# A three-helix minibinder on the helical face of MobC

The surface covered by this binder lay mainly on two helices of MobC, a plasmid mobilization relaxosome protein from Gardnerella, and on the loop joining them. It was an elongated, largely nonpolar face with polar side chains scattered along it. All structures here were computed, and every gain or loss in binding was a prediction, never a measurement.

Target sequence: MSWNENRQRRIRKEIAFSPEEWSKAQTLYAHAVTCDAIYRSYTCFARVLLTRGVVKVTRVEPLTNPEPIARELMKIGVNINQIAHWANENKTITSEQVLQVCDLMSQVQATLEMFYRDALLTRAQTVK

Starting binder, 64 residues: MKEFKPDFDDYKKKALGAKDVEAVKKVVKEFLYDQLDRFNEFFPDSPAAKKLAKELIKFSDALD

Predicted structure:
Amino acid sequence: MSWNENRQRRIRKEIAFSPEEWSKAQTLYAHAVTCDAIYRSYTCFARVLLTRGVVKVTRVEPLTNPEPIARELMKIGVNINQIAHWANENKTITSEQVLQVCDLMSQVQATLEMFYRDALLTRAQTVK
Amino acid sequence: MKEFKPDFDDYKKKALGAKDVEAVKKVVKEFLYDQLDRFNEFFPDSPAAKKLAKELIKFSDALD
């Protein structure tokens, strides 16, 4: 894996701030990084603000109730364990059983993606 | 920054190549921990996300 996205950035500009201007900038950055990890450095935050004119800030606290999602994850886990138990008793695992396990793993990812998409939607709705 | 979703095709290929139930369980645990690591990176301070992460940990432990 590569962290190469920043190798294309060659242009540097310095900005002078008054103490008051700097205090305001730091306050906005601190808020932004607290609410959305995409702004994990001041340079990232500043670049987004300068190139887009607005920073979308979303609270990390999700609005999504996690309990239905937690129940679905538990159900998926029970189903995989049942397949594993059957395979252990028969001392083999069939191609059909492996495909069932793969489908259940896919369901775990889809279930977590529901939570992620809700959180992403909440981030998009919080705009300066 | 890592993508939210692991490369599921890689885990599917590993599971289809597994020779016994213990190898399948190992692949499932590897997938769950990979997803958990990514989930925690995206939601480090979310109480709701922490509840979901606990379910993944319980699931992984149940496979032992």

Each mutant was made from, and compared with, the best design up to that point, called the reference. Every replacement was in the binder.

## The central contacts and the first helix

Changing phenylalanine 31 to glutamine made predicted affinity fall sharply. From the binder's second helix, the ring had rested against target Met105 and Val108. The mutant could not be placed reliably on the target, probably because a polar amide was a poor substitute for a ring between these nonpolar side chains.

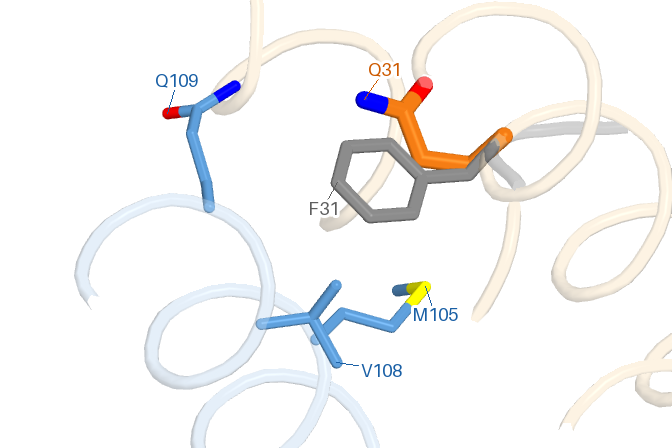
Phenylalanine 31 (gray) to glutamine (orange), overlaid on the earlier pose, with target Met105, Val108 and Gln109 in blue. Here and below, any dashes link polar atoms that lie close in one sampled model; only those that persist from model to model count as bonds in the text.

A mutant combining alanine 15 to serine, valine 28 to leucine and alanine 62 to methionine underperformed badly in silico. Binder Val28 had lain against target Met105, while Ala15 had grazed target Val98, Cys102 and Met105, and Ala62 had grazed target Asn81. Added polarity or bulk near Met105 may have been responsible, but no dependable pose emerged and the replacements could not be judged separately.

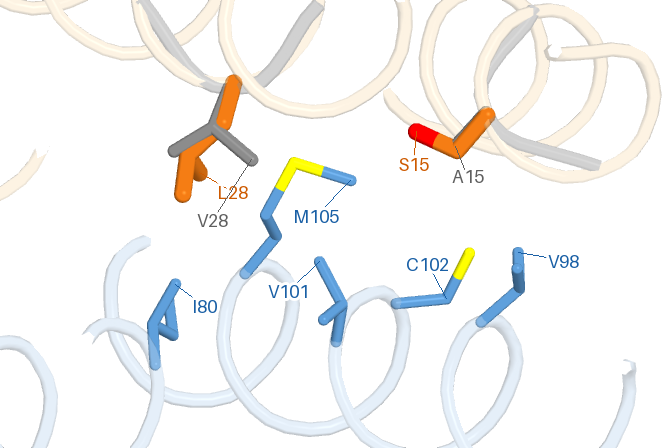
Valine 28 to leucine and alanine 15 to serine, overlaid on the earlier pose, near target Val98, Val101, Cys102 and Met105.

With leucine 16 to methionine, predicted affinity rose, and the mutant became the reference. Both side chains reached from the first helix to target Val98 and Leu99, and farther away binder Leu52 picked up target Leu73. Flexible methionine may have fitted this nonpolar spot more easily, though its unchanged partners offered little explanation.

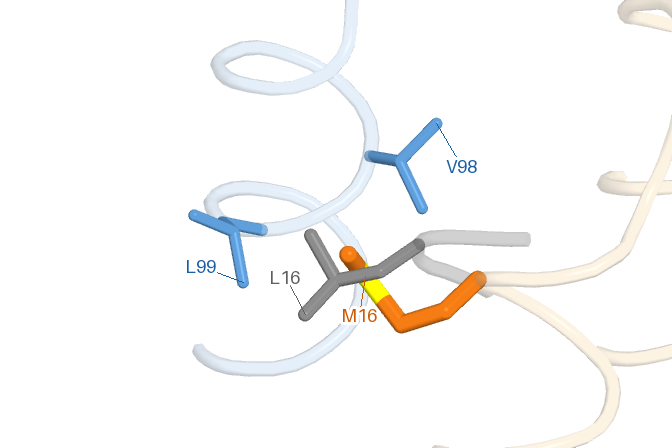
Leucine 16 to methionine beside target Val98 and Leu99.

Phenylalanine 8 to leucine, with aspartate 64 to asparagine, outperformed that reference in silico, and both were carried forward. The smaller Leu8 kept target Met105 and Ser106 but exchanged Cys102 for Gln109, while position 64 had no lasting contact in either form. Binder Tyr11 now reached target Met105, and binder Lys12 and Ser46 formed hydrogen bonds to target Ser106 and Glu61, respectively. Binder Met16 lost target Leu99, and Val28 lost Met105. The first helix seemed to have resettled, but neither replacement could be credited alone.

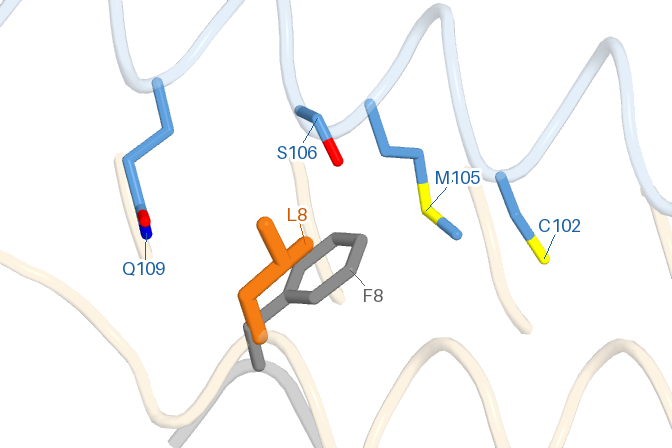
Phenylalanine 8 to leucine among target Cys102, Met105, Ser106 and Gln109.

## The amino-terminal loop and the edges

Predicted affinity fell when phenylalanine 42 to valine was paired with glutamate 55 to methionine. Binder Val42 still met target Tyr116, and Met55, in the third helix, kept target Ala70 while trading Leu73 for Met74. The binder's amino-terminal loop loosened: Phe4 left target Leu112, Lys5 lost its salt bridge to target Glu113, and the Pro6 backbone lost its hydrogen bond to target Gln109. Valine offers less surface than phenylalanine and favors helices less, either of which may have contributed.

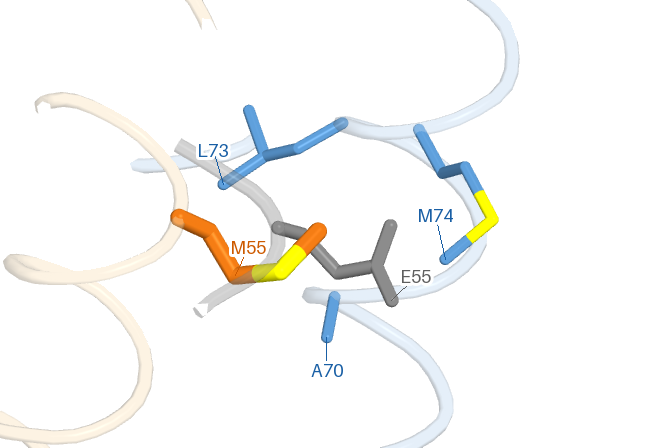
Glutamate 55 to methionine near target Ala70, Leu73 and Met74.

Phenylalanine 4 to valine together with alanine 15 to phenylalanine brought a steep fall in predicted affinity and left the binding pose uncertain. Binder Phe4 had covered target Leu112 and Tyr116, which valine would struggle to span. A ring at position 15 may also have crowded target Val98, Cys102 and Met105. Both mutants that altered Ala15 did poorly, although neither isolated it.

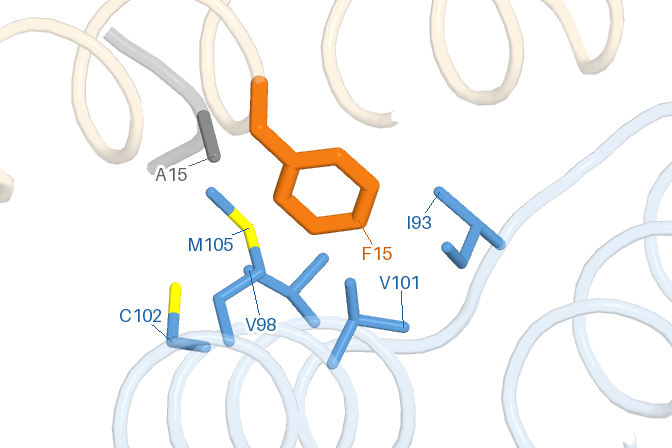
Alanine 15 to phenylalanine beside target Val98, Val101, Cys102 and Met105.

Methionine 1 to serine plus lysine 5 to asparagine left predicted affinity about level, and the reference stood. Binder Met1 had touched target His31, whereas serine only brushed target Glu113. Asn5 gave up the salt bridge to Glu113 and formed a hydrogen bond to target Gln109. These polar contacts at the edge appeared exchangeable.

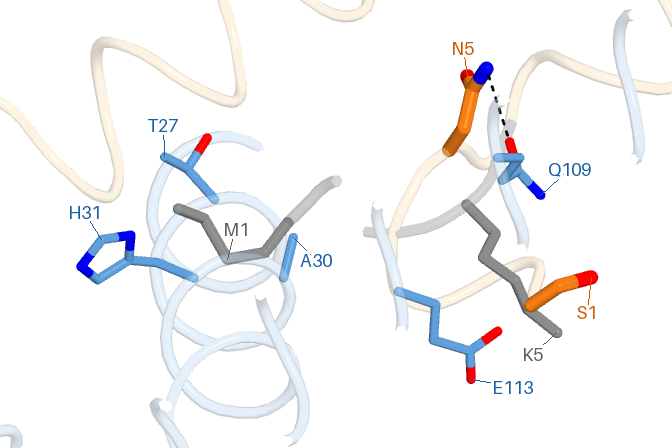
Lysine 5 to asparagine and methionine 1 to serine, with target His31, Gln109 and Glu113.

Proline 47 to leucine made no appreciable difference in silico and was not kept. At the start of the third helix, either residue merely skimmed target Glu61, so leucine presumably found little to bury itself against.

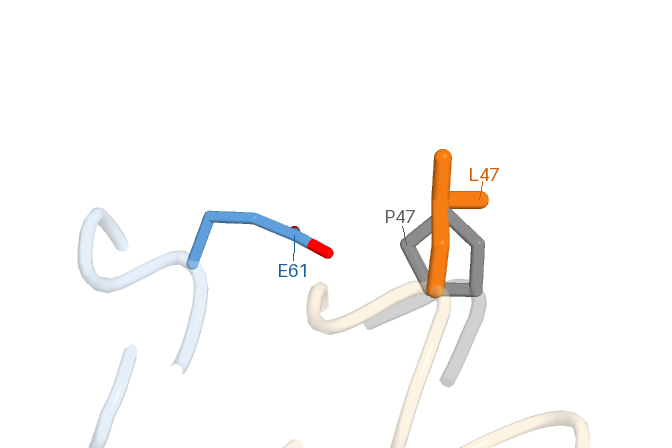
Proline 47 to leucine near target Glu61.

The mutant with tyrosine 11 to isoleucine and glutamine 35 to tyrosine roughly matched the reference in silico, without displacing it. Binder Ile11 still lay against target Met105, and Tyr35 kept target Leu112 while adding packing and a hydrogen bond to Gln109. Binder Met16 regained target Leu99, but the Lys5 salt bridge and Ser46 hydrogen bond disappeared, so gains and losses may have cancelled.

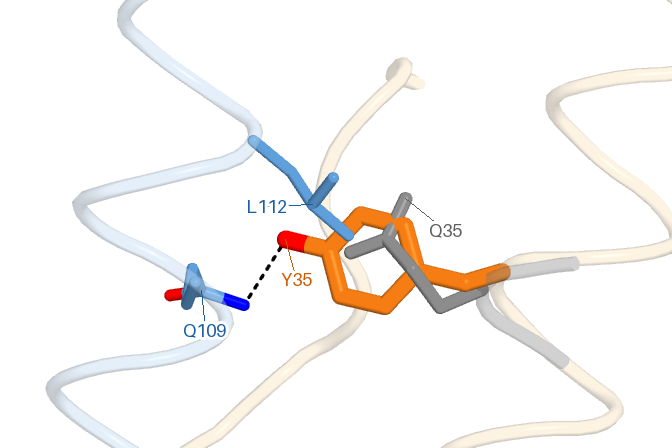
Glutamine 35 to tyrosine beside target Gln109 and Leu112.

## Along the second and third helices

Lysine 25 to alanine combined with phenylalanine 43 to leucine lowered predicted affinity greatly. Binder Lys25 had only brushed target Asn88, whereas Phe43, in the loop after the second helix, had nestled against target Phe115, Tyr116 and Ala119. Losing that ring seemed the likelier cause, but there was no trustworthy pose to confirm it.

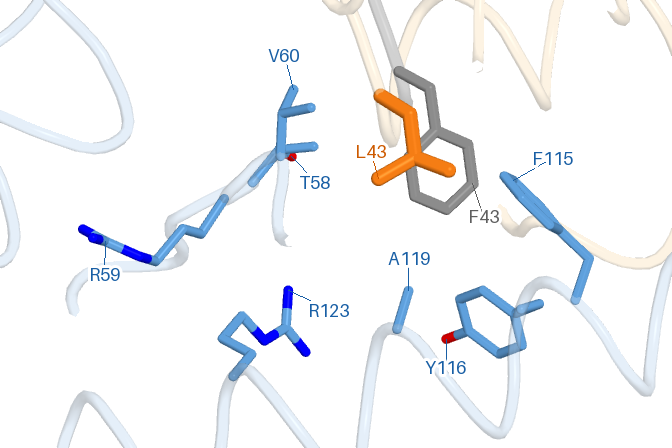
Phenylalanine 43 to leucine, with target Phe115, Tyr116, Ala119 and Arg123.

After tyrosine 33 to asparagine, predicted affinity was essentially unchanged, as was the choice of reference. Neither side chain engaged the target consistently. Binder Ser46 again lost its hydrogen bond to target Glu61, suggesting that this bond mattered little.

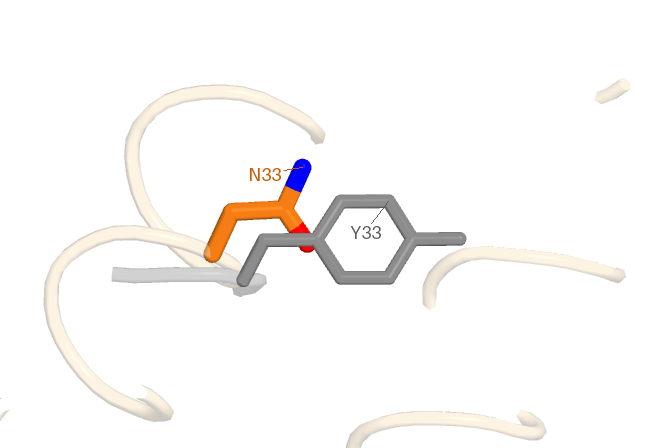
Tyrosine 33 to asparagine, with no target residue near enough to be drawn.

A mutant carrying tyrosine 11 to phenylalanine, alanine 62 to leucine and leucine 63 to phenylalanine outperformed the reference in silico and took its place. At the end of the third helix, glancing contacts became real packing, with binder Leu62 against target Ile80 and Asn81, and Phe63 against target Ile80 and Ala84. Binder Phe11 added target Cys102 to Met105, and binder Val21 reached target Lys91 and Thr92. Meanwhile, binder Leu8 withdrew from target Met105 and Gln109, and Met16 shifted from target Val98 to Leu99.

Fuller nonpolar coverage plausibly explained the gain, though no replacement was isolated. Methionine at position 62 had appeared in a much poorer mutant, so either side-chain shape mattered there or its companion replacements had done the damage.

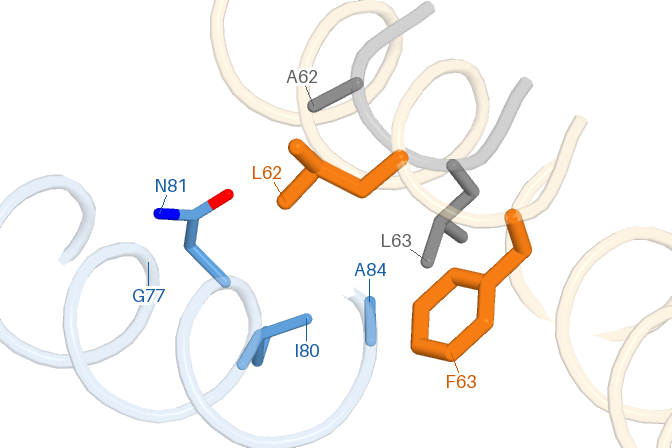
Alanine 62 to leucine and leucine 63 to phenylalanine against target Gly77, Ile80, Asn81 and Ala84.

## Around target Leu112 and Phe115

Leucine 32 to serine with alanine 49 to arginine underperformed by a wide margin in silico. Binder Leu32 had pressed against target Met105, which serine hardly reached. Ala49 had sat against target Phe115, where the long, charged arginine made no stable contact. Binder Phe4 also came away from target Leu112, Glu113 and Tyr116. New polar links, including a salt bridge from binder Arg38 to target Glu113, apparently could not repay the lost nonpolar packing.

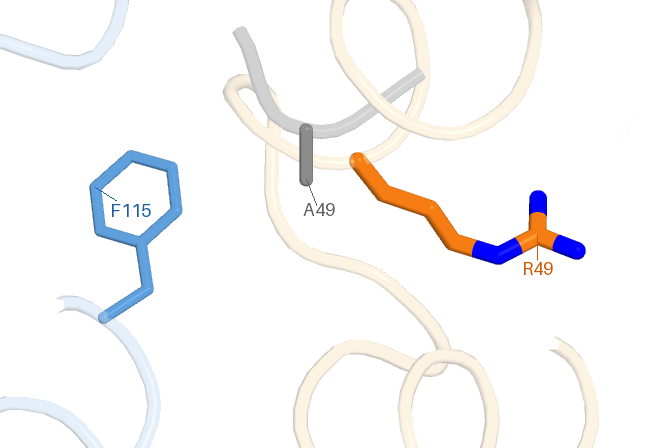
Alanine 49 to arginine beside target Phe115.

Predicted affinity dropped heavily with valine 24 to asparagine, aspartate 45 to threonine and leucine 56 to tyrosine, and no convincing pose was found. Binder Val24 had fitted against target Ile93 and Val98, and Leu56 against target Leu112, while Asp45 had no regular partner. An amide at the first site or a bulky, hydroxyl-bearing ring at the second could each have disrupted the fit.

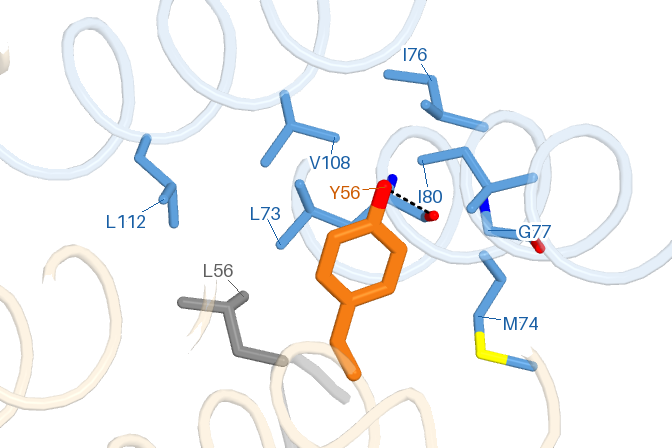
Leucine 56 to tyrosine among target Leu73, Gly77, Ile80, Val108 and Leu112.

Lysine 5 to asparagine, this time with glutamine 35 to isoleucine, held predicted affinity roughly steady and was not adopted. Binder Asn5 stayed against target Gln109 without the Glu113 salt bridge, and Ile35 only grazed target Leu112. Binder Leu8 and Phe31 gained contact with target Gln109, perhaps compensating. As before, positions 5 and 35 appeared tolerant.

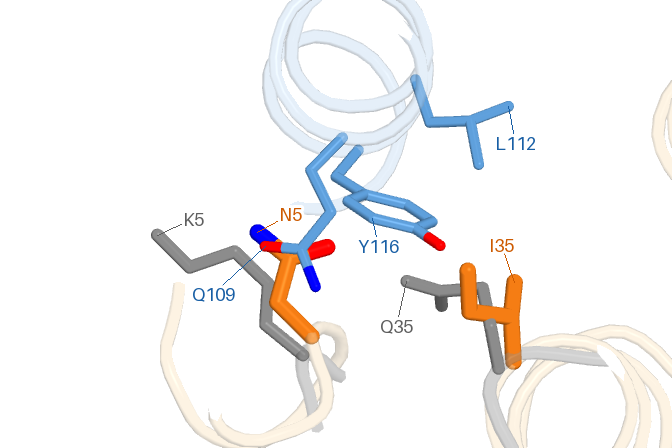
Lysine 5 to asparagine and glutamine 35 to isoleucine near target Gln109, Leu112 and Tyr116, with the old binder overlaid on the new pose.

Phenylalanine 43 to arginine, on its own, caused a large fall in predicted affinity. The ring had contacted target Pro62, Phe115, Tyr116 and Ala119, and arginine held none of them. Binder Ala48 also lost target Phe115, although Pro44 moved onto it. Together with the earlier leucine mutant, this suggested that the site needed a broad aromatic side chain.

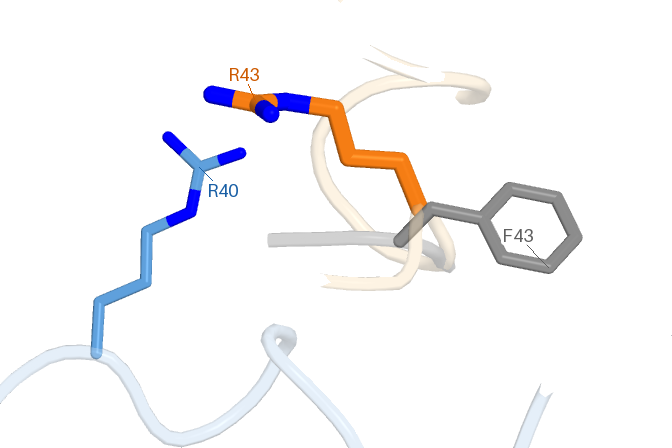
Phenylalanine 43 to arginine with target Arg40, the old binder overlaid on the new pose.

## What the MobC surface wants

The best design carried Leu8, Phe11, Met16, Leu62, Phe63 and Asn64. It far outperformed the starting binder in silico, and its interface was modelled with confidence.

Final binder: MKEFKPDLDDFKKKAMGAKDVEAVKKVVKEFLYDQLDRFNEFFPDSPAAKKLAKELIKFSDLFN

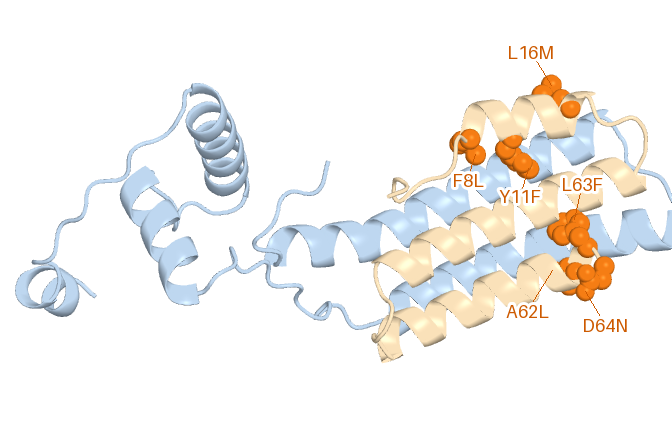
The final complex, with the target in pale blue, the binder in pale orange and side chains that differ from the start as orange spheres.

The predictions favored nonpolar coverage along the whole face. The clearest evidence, from single replacements, supported phenylalanine at binder position 31, against target Met105, and at position 43, against target Phe115 and Tyr116. Methionine was preferred to leucine at position 16, near target Leu99.

Combined mutants gave less direct support for keeping binder Phe4 and Phe42 by target Tyr116, small residues at 15 and 49, and aliphatic side chains at 24, 28, 32 and 56. They also favored Leu8 and Phe11 on the target helix bearing Cys102 and Ser106, and Leu62 and Phe63 over target Ile80. Binder Phe39, Leu52 and Phe59 contributed packing but were never varied.

Binder positions 1, 5, 33, 35 and 47 accepted the replacements tried, with no predicted benefit. The predictions argued against putting polar or charged groups on the nonpolar patches, crowding the snug alanine sites, or trading aromatic packing for salt bridges and hydrogen bonds at the rim.